Target, an ABM domain-containing protein from Ceratobasidiaceae: MSNRYIVYITLTPKSSELLEDVRQVMLNTREMFLGLQGSISHDVGVTDGKVHVIETYESAADAERFEKIPEHDEMIQKLLPIVTPDIAVVKLSTVGASR

Starting minibinder: SEAMQDAILQEVFSVLKSGEETDDDAIVEIVADYIEENFPEEFAGSEDAREEVEALIRKGLRNMQLLMGIR

Modelled complex:
């Protein structure tokens, strides 16, 4: 498989005091993500008061599998009370191998 | 309002998680009815209000479907 699949999520905390809580929810998810078949990387960053998450998978099917496990729903349940409704999700396949 | 938009996302998530309905238009109708019952002031005085709320629901539905691996 030469292409990779990326899921890019942007989360806006409901207030500046909640930024660390949002970041921690996503960092706690990272350990589970890295244990899954087909996961490649899980990167969490903060800029402009928002939490950015980049998940890289070997394939779209691997991402779909992760998105449908019950623990992923539990993550969403933890996020909804602490983020604004402005949740952005972008999904894309890469073109050509970078290495 | 932010309270209404929060309620939209929470109800969208609840409906999608139940799996009882998979048709987008049906889901939008269910959520819009819920929002009208709980936030009637958002529907007052405007013939366009329901359409505007449904547009917000469709945006939330698409984003939640992406997050949940449905779309």
């Amino acid at each position: 498989m030469s292409n990779r699949y990326i899921v890019y999520i942007t989360l806006t905390p409901k207030s500046s005091e909640l930024l660390e809580d949002v970041r921690q929810v996503m960092l706690n998810t990272r350990e589970m993500f890295l244990g899954l078949q087909g996961s490649i990387s899980h990167d969490v960053g903060v800029t402009d008061g928002k939490v950015h998450v980049i998940e890289t998978y070997e394939s779209a099917a691997d991402a779909e599998r992760f998105e449908k496990i019950p623990e992923h729903d539990e993550m969403i349940q933890k996020l909804l009370p602490i983020v604004t409704p402005d949740i952005a999700v972008v999904k894309l396949s890469t073109v050509g191998a970078s290495r | 309002s932010e309270a209404m938009q929060d309620a939209i996302l929470q109800e969208v998530f609840s409906v999608l998680k139940s799996g009882e309905e998979t048709d987008d238009d049906a889901i939008v109708e269910i959520v819009a009815d819920y929002i009208e019952e709980n936030f009637p002031e958002e529907f007052a005085g405007s013939e366009d209000a329901r359409e505007e709320v449904e547009a917000l629901i469709r945006k939330g539905l698409r984003n939640m479907q992406l997050l949940m691996g449905i779309r």

The site spans the target's helical residues His72 to Leu80, a loop bearing Pro85 and Ile87, and a strand bearing Val89 and Lys91, with Lys14 nearby. The binder meets it through helices 1 and 4. All structures and binding outcomes here are computed, not measured.

## Variant 1

F13L+M64Y+L66A replaces Phe13, which lies against target Asp73, Ile76, Gln77 and Leu80; Met64, against target Ile76; and Leu66, against target Val89 and Lys91. Given these mutations, the variant is expected to fall far short of the baseline, initially the starting design. No reliable pose emerges, so the cause is uncertain, though shrinking Phe13 and Leu66 plausibly removes hydrophobic packing.

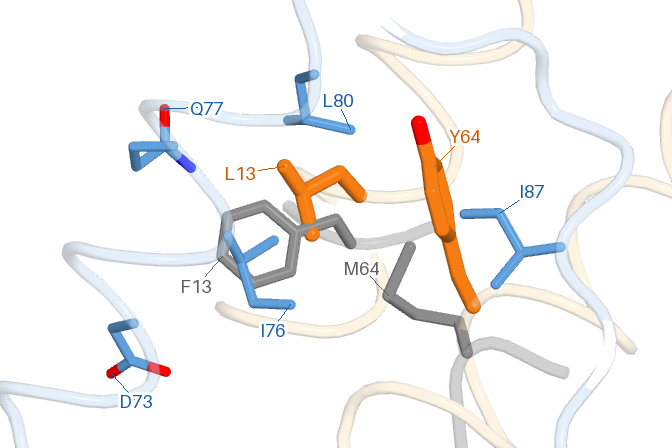
F13L and M64Y near target Asp73, Ile76, Gln77 and Leu80, with old side chains gray, new ones orange and target residues blue. In every panel, a dashed line is a polar contact in that particular model; some don't hold up in repeat predictions, and the text doesn't count them.

## Variant 2

D6E+K17A alters helix 1, where Asp6 forms a salt bridge with target Lys14 and Lys17 grazes target Asp73 and Gln77. The binder is predicted to bind less avidly. Glu6 keeps the bridge, but Ala17 loses contact and Leu66 stops packing against target Lys91. Removing a positive charge near target Asp73 may contribute.

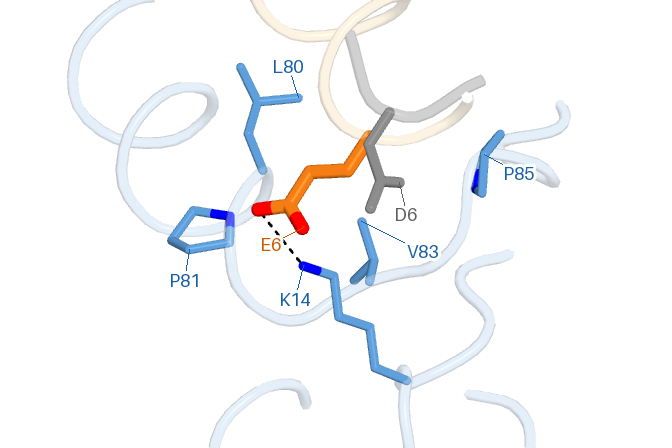
D6E near target Lys14, Leu80 and Pro85.

## Variant 3

L66F+L67F enlarges Leu66, on target Val89 and Lys91, and Leu67, on target His72, Ile76 and Val89. With both installed, the binder is predicted to prove inferior. Phe67 reaches further, to target Ile9, Met75, Leu79 and Ile87, while Phe66 stays on target Val89 but holds target Lys91 only by its backbone hydrogen bond. The rings may fit poorly despite the broader contact.

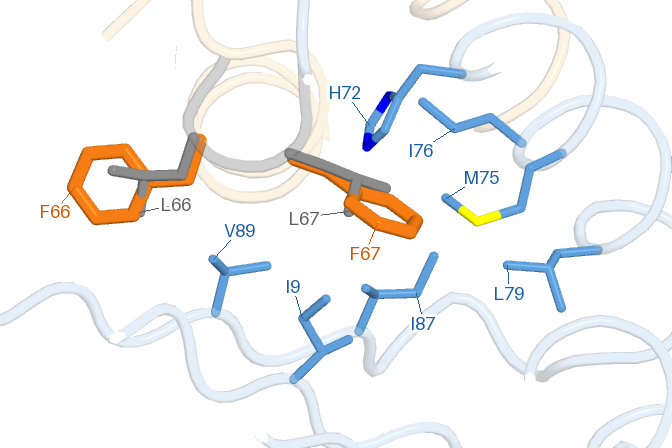
L66F and L67F near target Ile9, His72, Ile76 and Val89.

## Variant 4

Q5G+Q10Y replaces Gln5, which rests on target Pro85, and Gln10, which skims target Leu80. With the pair in place, predicted binding rises, and this becomes the baseline. Gly5 makes little contact, but Tyr10 and Leu9 now both pack against target Leu80. Covering that nonpolar side chain is a likely benefit, although neither mutation is tested alone.

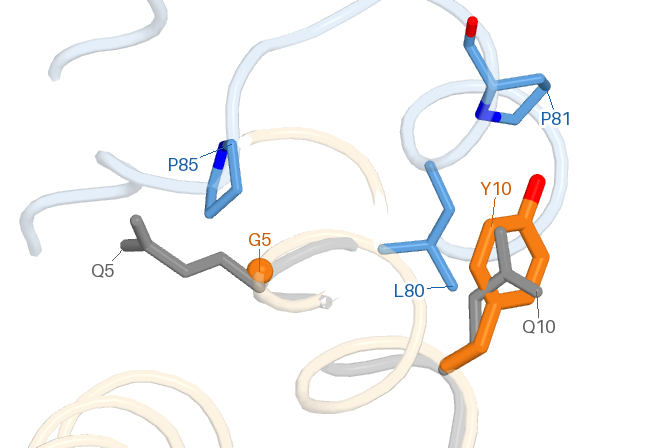
Q5G and Q10Y near target Leu80, Pro81 and Pro85.

## Variant 5

A55R+N63Q changes Ala55, outside the interface, and Asn63, which hydrogen-bonds to the backbone of target Ile87. The variant is expected to roughly equal the baseline and is not kept. Arg55 makes no lasting contact, while Gln63 bonds to the backbone of target Val89, apparently trading one amide anchor for another.

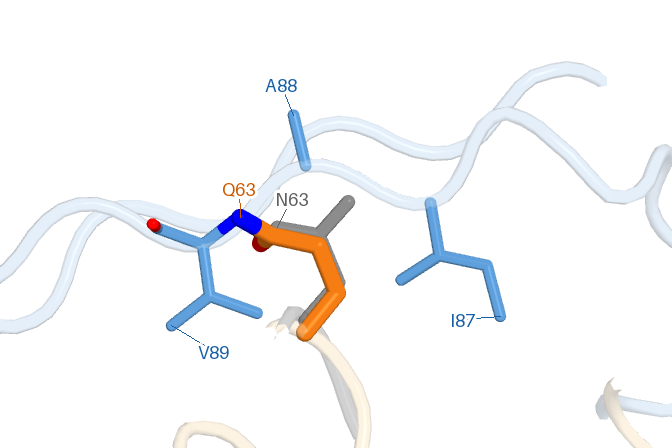
N63Q beside target Ile87, Ala88 and Val89.

## Variant 6

D6G+L9I changes Asp6, paired with target Lys14, and Leu9, on target Leu80, Pro85 and Ile87. With these mutations, the binder is expected to bind less avidly. The bridge disappears and Ile9 misses target Ile87, although Lys17 now pairs with target Asp73. The lost contacts, or glycine's poor helix propensity, could be responsible.

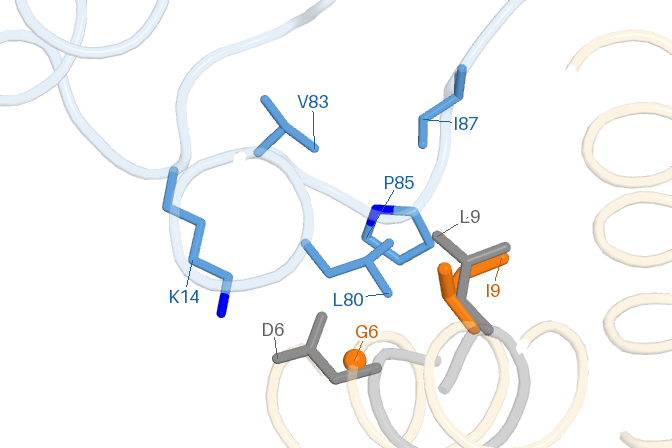
D6G and L9I near target Lys14, Leu80, Pro85 and Ile87.

## Variant 7

L9E+N63K puts charges in place of Leu9, on target Leu80, Pro85 and Ile87, and Asn63, bonded to the backbone of target Ile87. The binder is predicted to prove far inferior. The pose moves, breaking Asp6's salt bridge and Leu66's backbone bond. Glu9 is probably ill suited to the nonpolar patch, and Lys63 approaches the like-charged target Lys14.

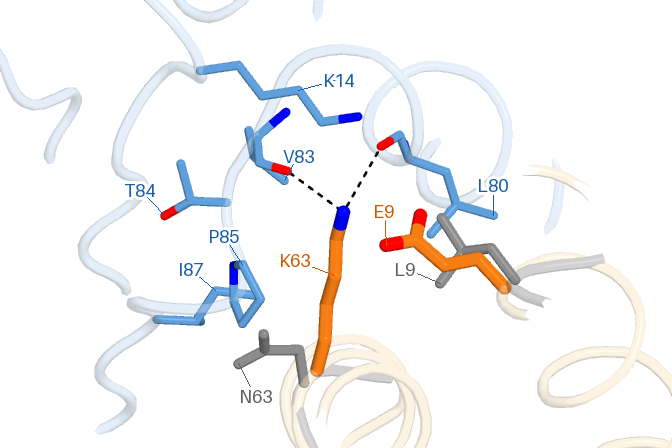
L9E and N63K near target Lys14, Leu80 and Ile87, with the old binder superimposed on the new pose.

## Variant 8

D6Y+G69A replaces Asp6, the partner of target Lys14, and loop residue Gly69, which brushes target Glu64, Glu67, Lys68 and Lys91. Predicted binding falls sharply. Tyr6 trades the bridge for packing on target Lys14, Leu80 and Pro81, and Ala69 presses against target Glu64, Glu67 and Lys68. Nonpolar bulk may be unwelcome beside these charges.

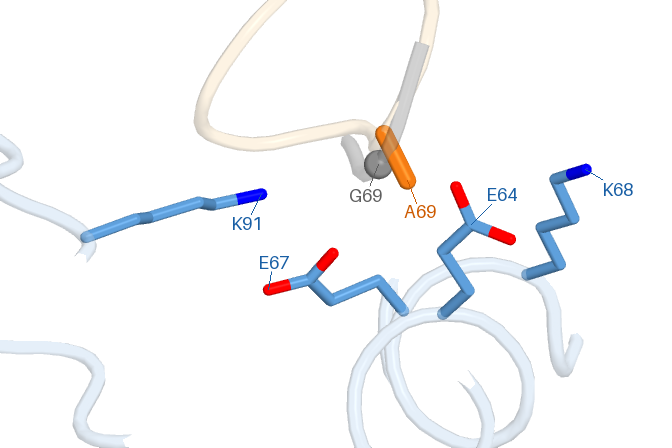
G69A near target Glu64, Glu67, Lys68 and Lys91.

## Variant 9

F13Y+G60L adds a hydroxyl to Phe13, on target Asp73, Ile76, Gln77 and Leu80, and a side chain to Gly60, which has no stable contact. The variant is expected to surpass the baseline and replaces it. Tyr13 hydrogen-bonds to target Asp73 and Gln77 while its ring stays packed, Leu60 covers target Pro85, and Lys17 pairs with target Asp73. Tyrosine seems suited to this partly polar surface, though leucine may share the credit.

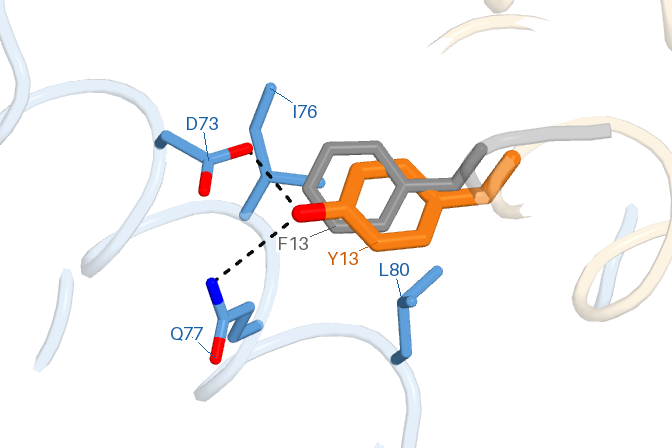
F13Y against target Asp73, Ile76, Gln77 and Leu80.

## Variant 10

D6S+M64T shortens Asp6, bridged to target Lys14, and Met64, now only skimming target Ile76, Leu80 and Ile87. The binder is predicted to bind much less avidly. Ser6 scarcely reaches target Lys14, and Thr64 loses contact. Both losses could matter, and branched threonine may also unsettle helix 4.

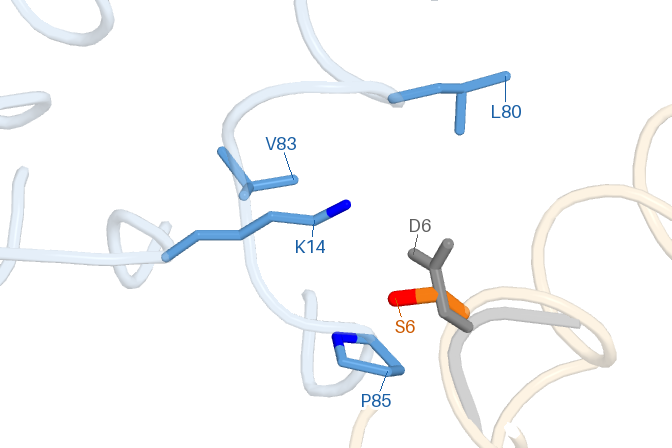
D6S near target Lys14, Val83 and Pro85.

## Variant 11

D6S+K17L removes the charges of Asp6 and Lys17, which pair with target Lys14 and Asp73 respectively. The binder is predicted to prove far inferior. Ser6 hydrogen-bonds to target Lys14, but Leu17 only grazes target Asp73, and Tyr13 loses its bond to that residue. Leaving this carboxylate without partners is a likely cost.

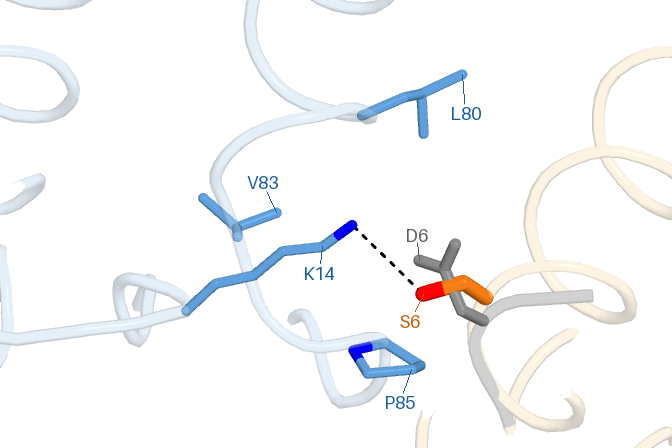
D6S with target Lys14, Leu80 and Pro85.

## Variant 12

D6I+L66Y replaces Asp6, paired with target Lys14, and Leu66, on target Val89 and Lys91. Predicted binding falls steeply. Tyr66 preserves leucine's contacts, whereas Ile6 leaves target Lys14 for Pro85. The lost polar pairing is the more visible explanation, but the ring at 66 may also cost something.

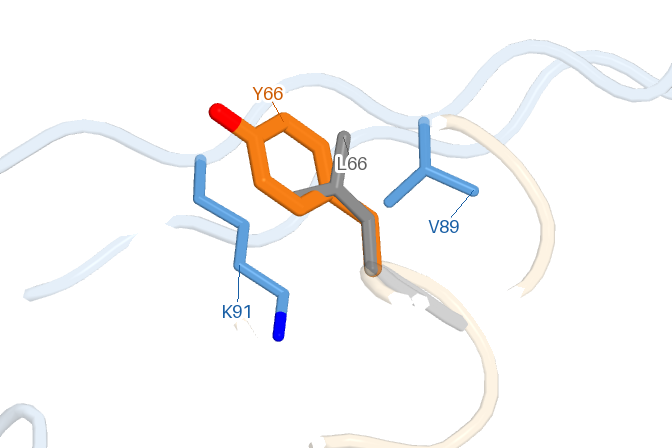
L66Y against target Val89 and Lys91.

## Variant 13

D6E+Y10I+N63F changes Asp6, Tyr10 and Asn63, which engage target Lys14, Leu80 and Ile87 respectively. The variant is expected to fall well short of the baseline. Glu6 and Ile10 lose contact, and Phe63 lies across target Leu80 and the adjoining loop without a hydrogen bond. The binder shifts, perhaps to accommodate this ring, and Leu9 loses its packing on target Leu80 and Pro85.

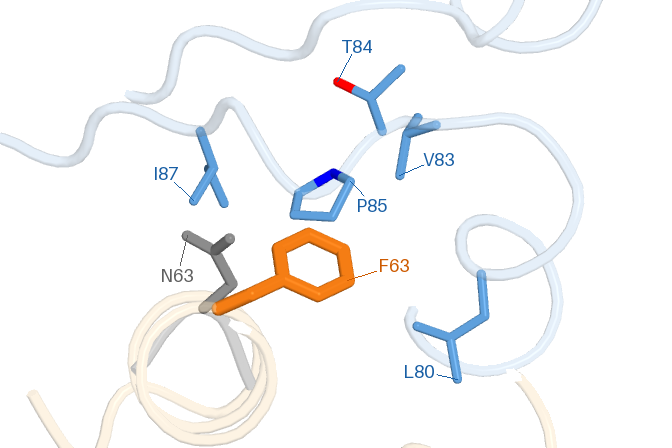
N63F near target Leu80, Val83, Pro85 and Ile87, with the old binder superimposed on the new pose.

## Variant 14

D6S+G45A+I70L changes Asp6, bridged to target Lys14; Gly45, in helix 3 outside the interface; and loop residue Ile70, which brushes target Lys68. The binder is predicted to bind more avidly, and it becomes the baseline. Ser6 hydrogen-bonds to target Lys14, Ala45 makes no contact, and Leu70 touches only lightly. Leu9, Tyr10 and Asn63 gain packing on target Val83, Pro81 and Ala88 respectively, though other contacts lapse. The contacts do not clearly explain the gain, and alanine may stabilize its helix. Serine's tolerance here suggests that the mutations accompanying it mattered in variants 10 and 11.

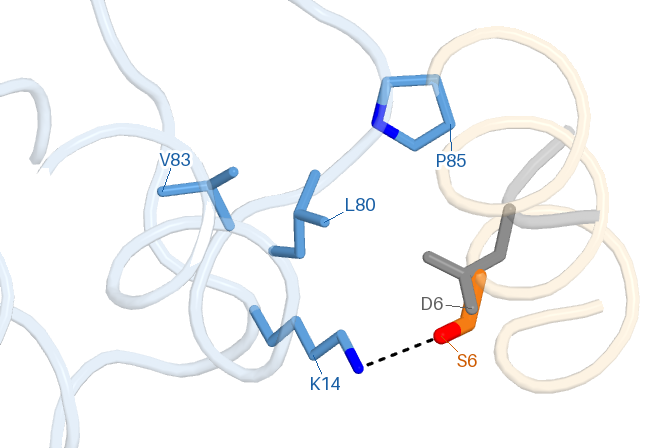
D6S beside target Lys14, Leu80 and Val83.

## Variant 15

L9V+L66K replaces Leu9, on target Leu80 and Val83, and Leu66, on target Val89 and Lys91. The binder is predicted to prove inferior. Val9 exchanges target Val83 for Pro85. Lys66 adds a hydrogen bond to the backbone of target Val89 but stops packing against target Lys91. Reduced hydrophobic cover or neighboring like charges may be responsible.

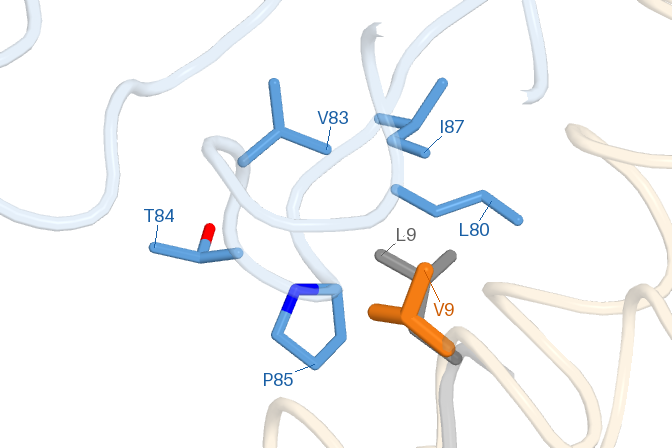
L9V near target Leu80, Val83 and Pro85.

## Variant 16

L9F+N63L+L67V alters Leu9, on target Leu80 and Val83; Asn63, bonded to the backbone of target Ile87 and Val89; and Leu67, on target Ile9, Ile76 and Val89. Predicted binding falls sharply. The pose is too uncertain to assign contacts, but Leu63 cannot supply the amide's hydrogen bonds, and the other mutations may spoil the hydrophobic fit.

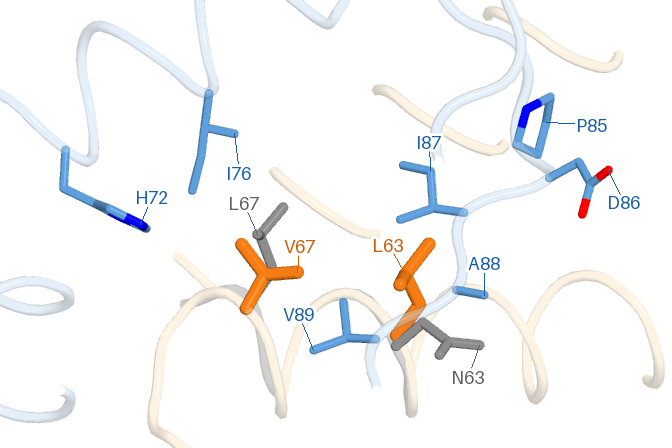
N63L and L67V near target Ile76, Ile87 and Val89, with the variant superimposed on the earlier pose.

## Variant 17

I8L+E29Q+L56Q changes Ile8 and Glu29, neither in steady contact, and Leu56, which grazes target Pro85. The variant is expected to roughly equal the baseline and is not kept. None of the new side chains engages the target, consistent with peripheral roles, and Gly69 loses a backbone bond to target Lys68.

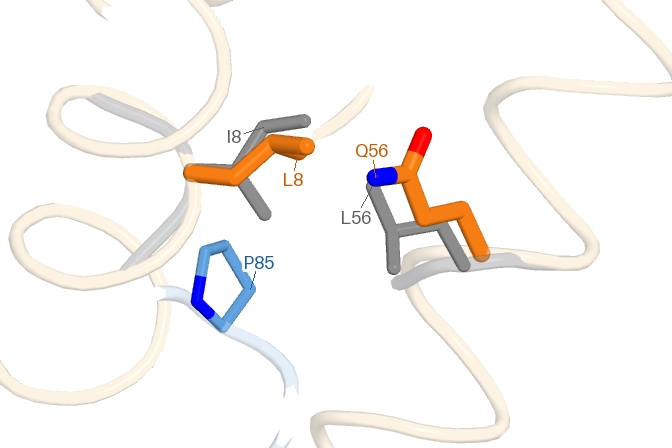
I8L and L56Q near target Pro85.

## The best design and the target's preferences

Variant 14, carrying Q5G+D6S+Q10Y+F13Y+G45A+G60L+I70L, is best overall, with a confidently modelled interface and much better predicted binding than the start.

Final sequence: SEAMGSAILYEVYSVLKSGEETDDDAIVEIVADYIEENFPEEFAASEDAREEVEALIRKLLRNMQLLMGLR

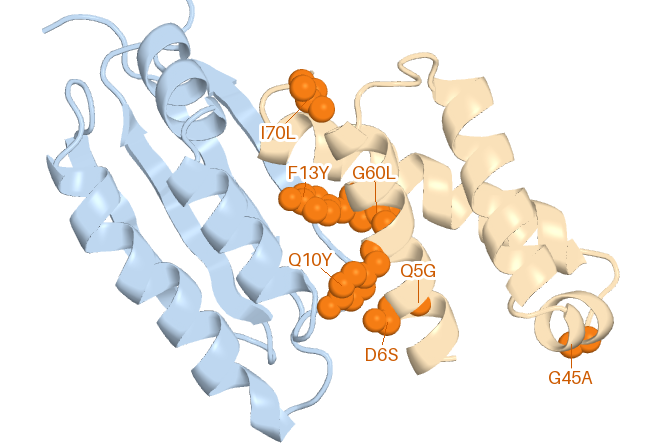
The final complex, with the target pale blue, the binder pale orange and side chains differing from the start as orange spheres.

The predictions favor a hydrophobic center with polar anchors, although every mutation was assessed in combination. On binder helix 1, Leu9 and Tyr10 cover target Leu80, Tyr13 and Lys17 satisfy target Asp73, and a small polar residue at 6, serine or aspartate, meets target Lys14. On helix 4, leucines at 60, 66 and 67 cover target Pro85, Val89 and Ile76 respectively, while an amide at 63 bonds to the target backbone around Ile87 and Val89.

The predictions disfavor variants that replace leucine at binder positions 9, 66 or 67, even with larger rings, or that remove the charge at 17 or the amide at 63. More tentatively, they favor keeping Met64 and Gly69 and avoiding bulky hydrophobic side chains at 6.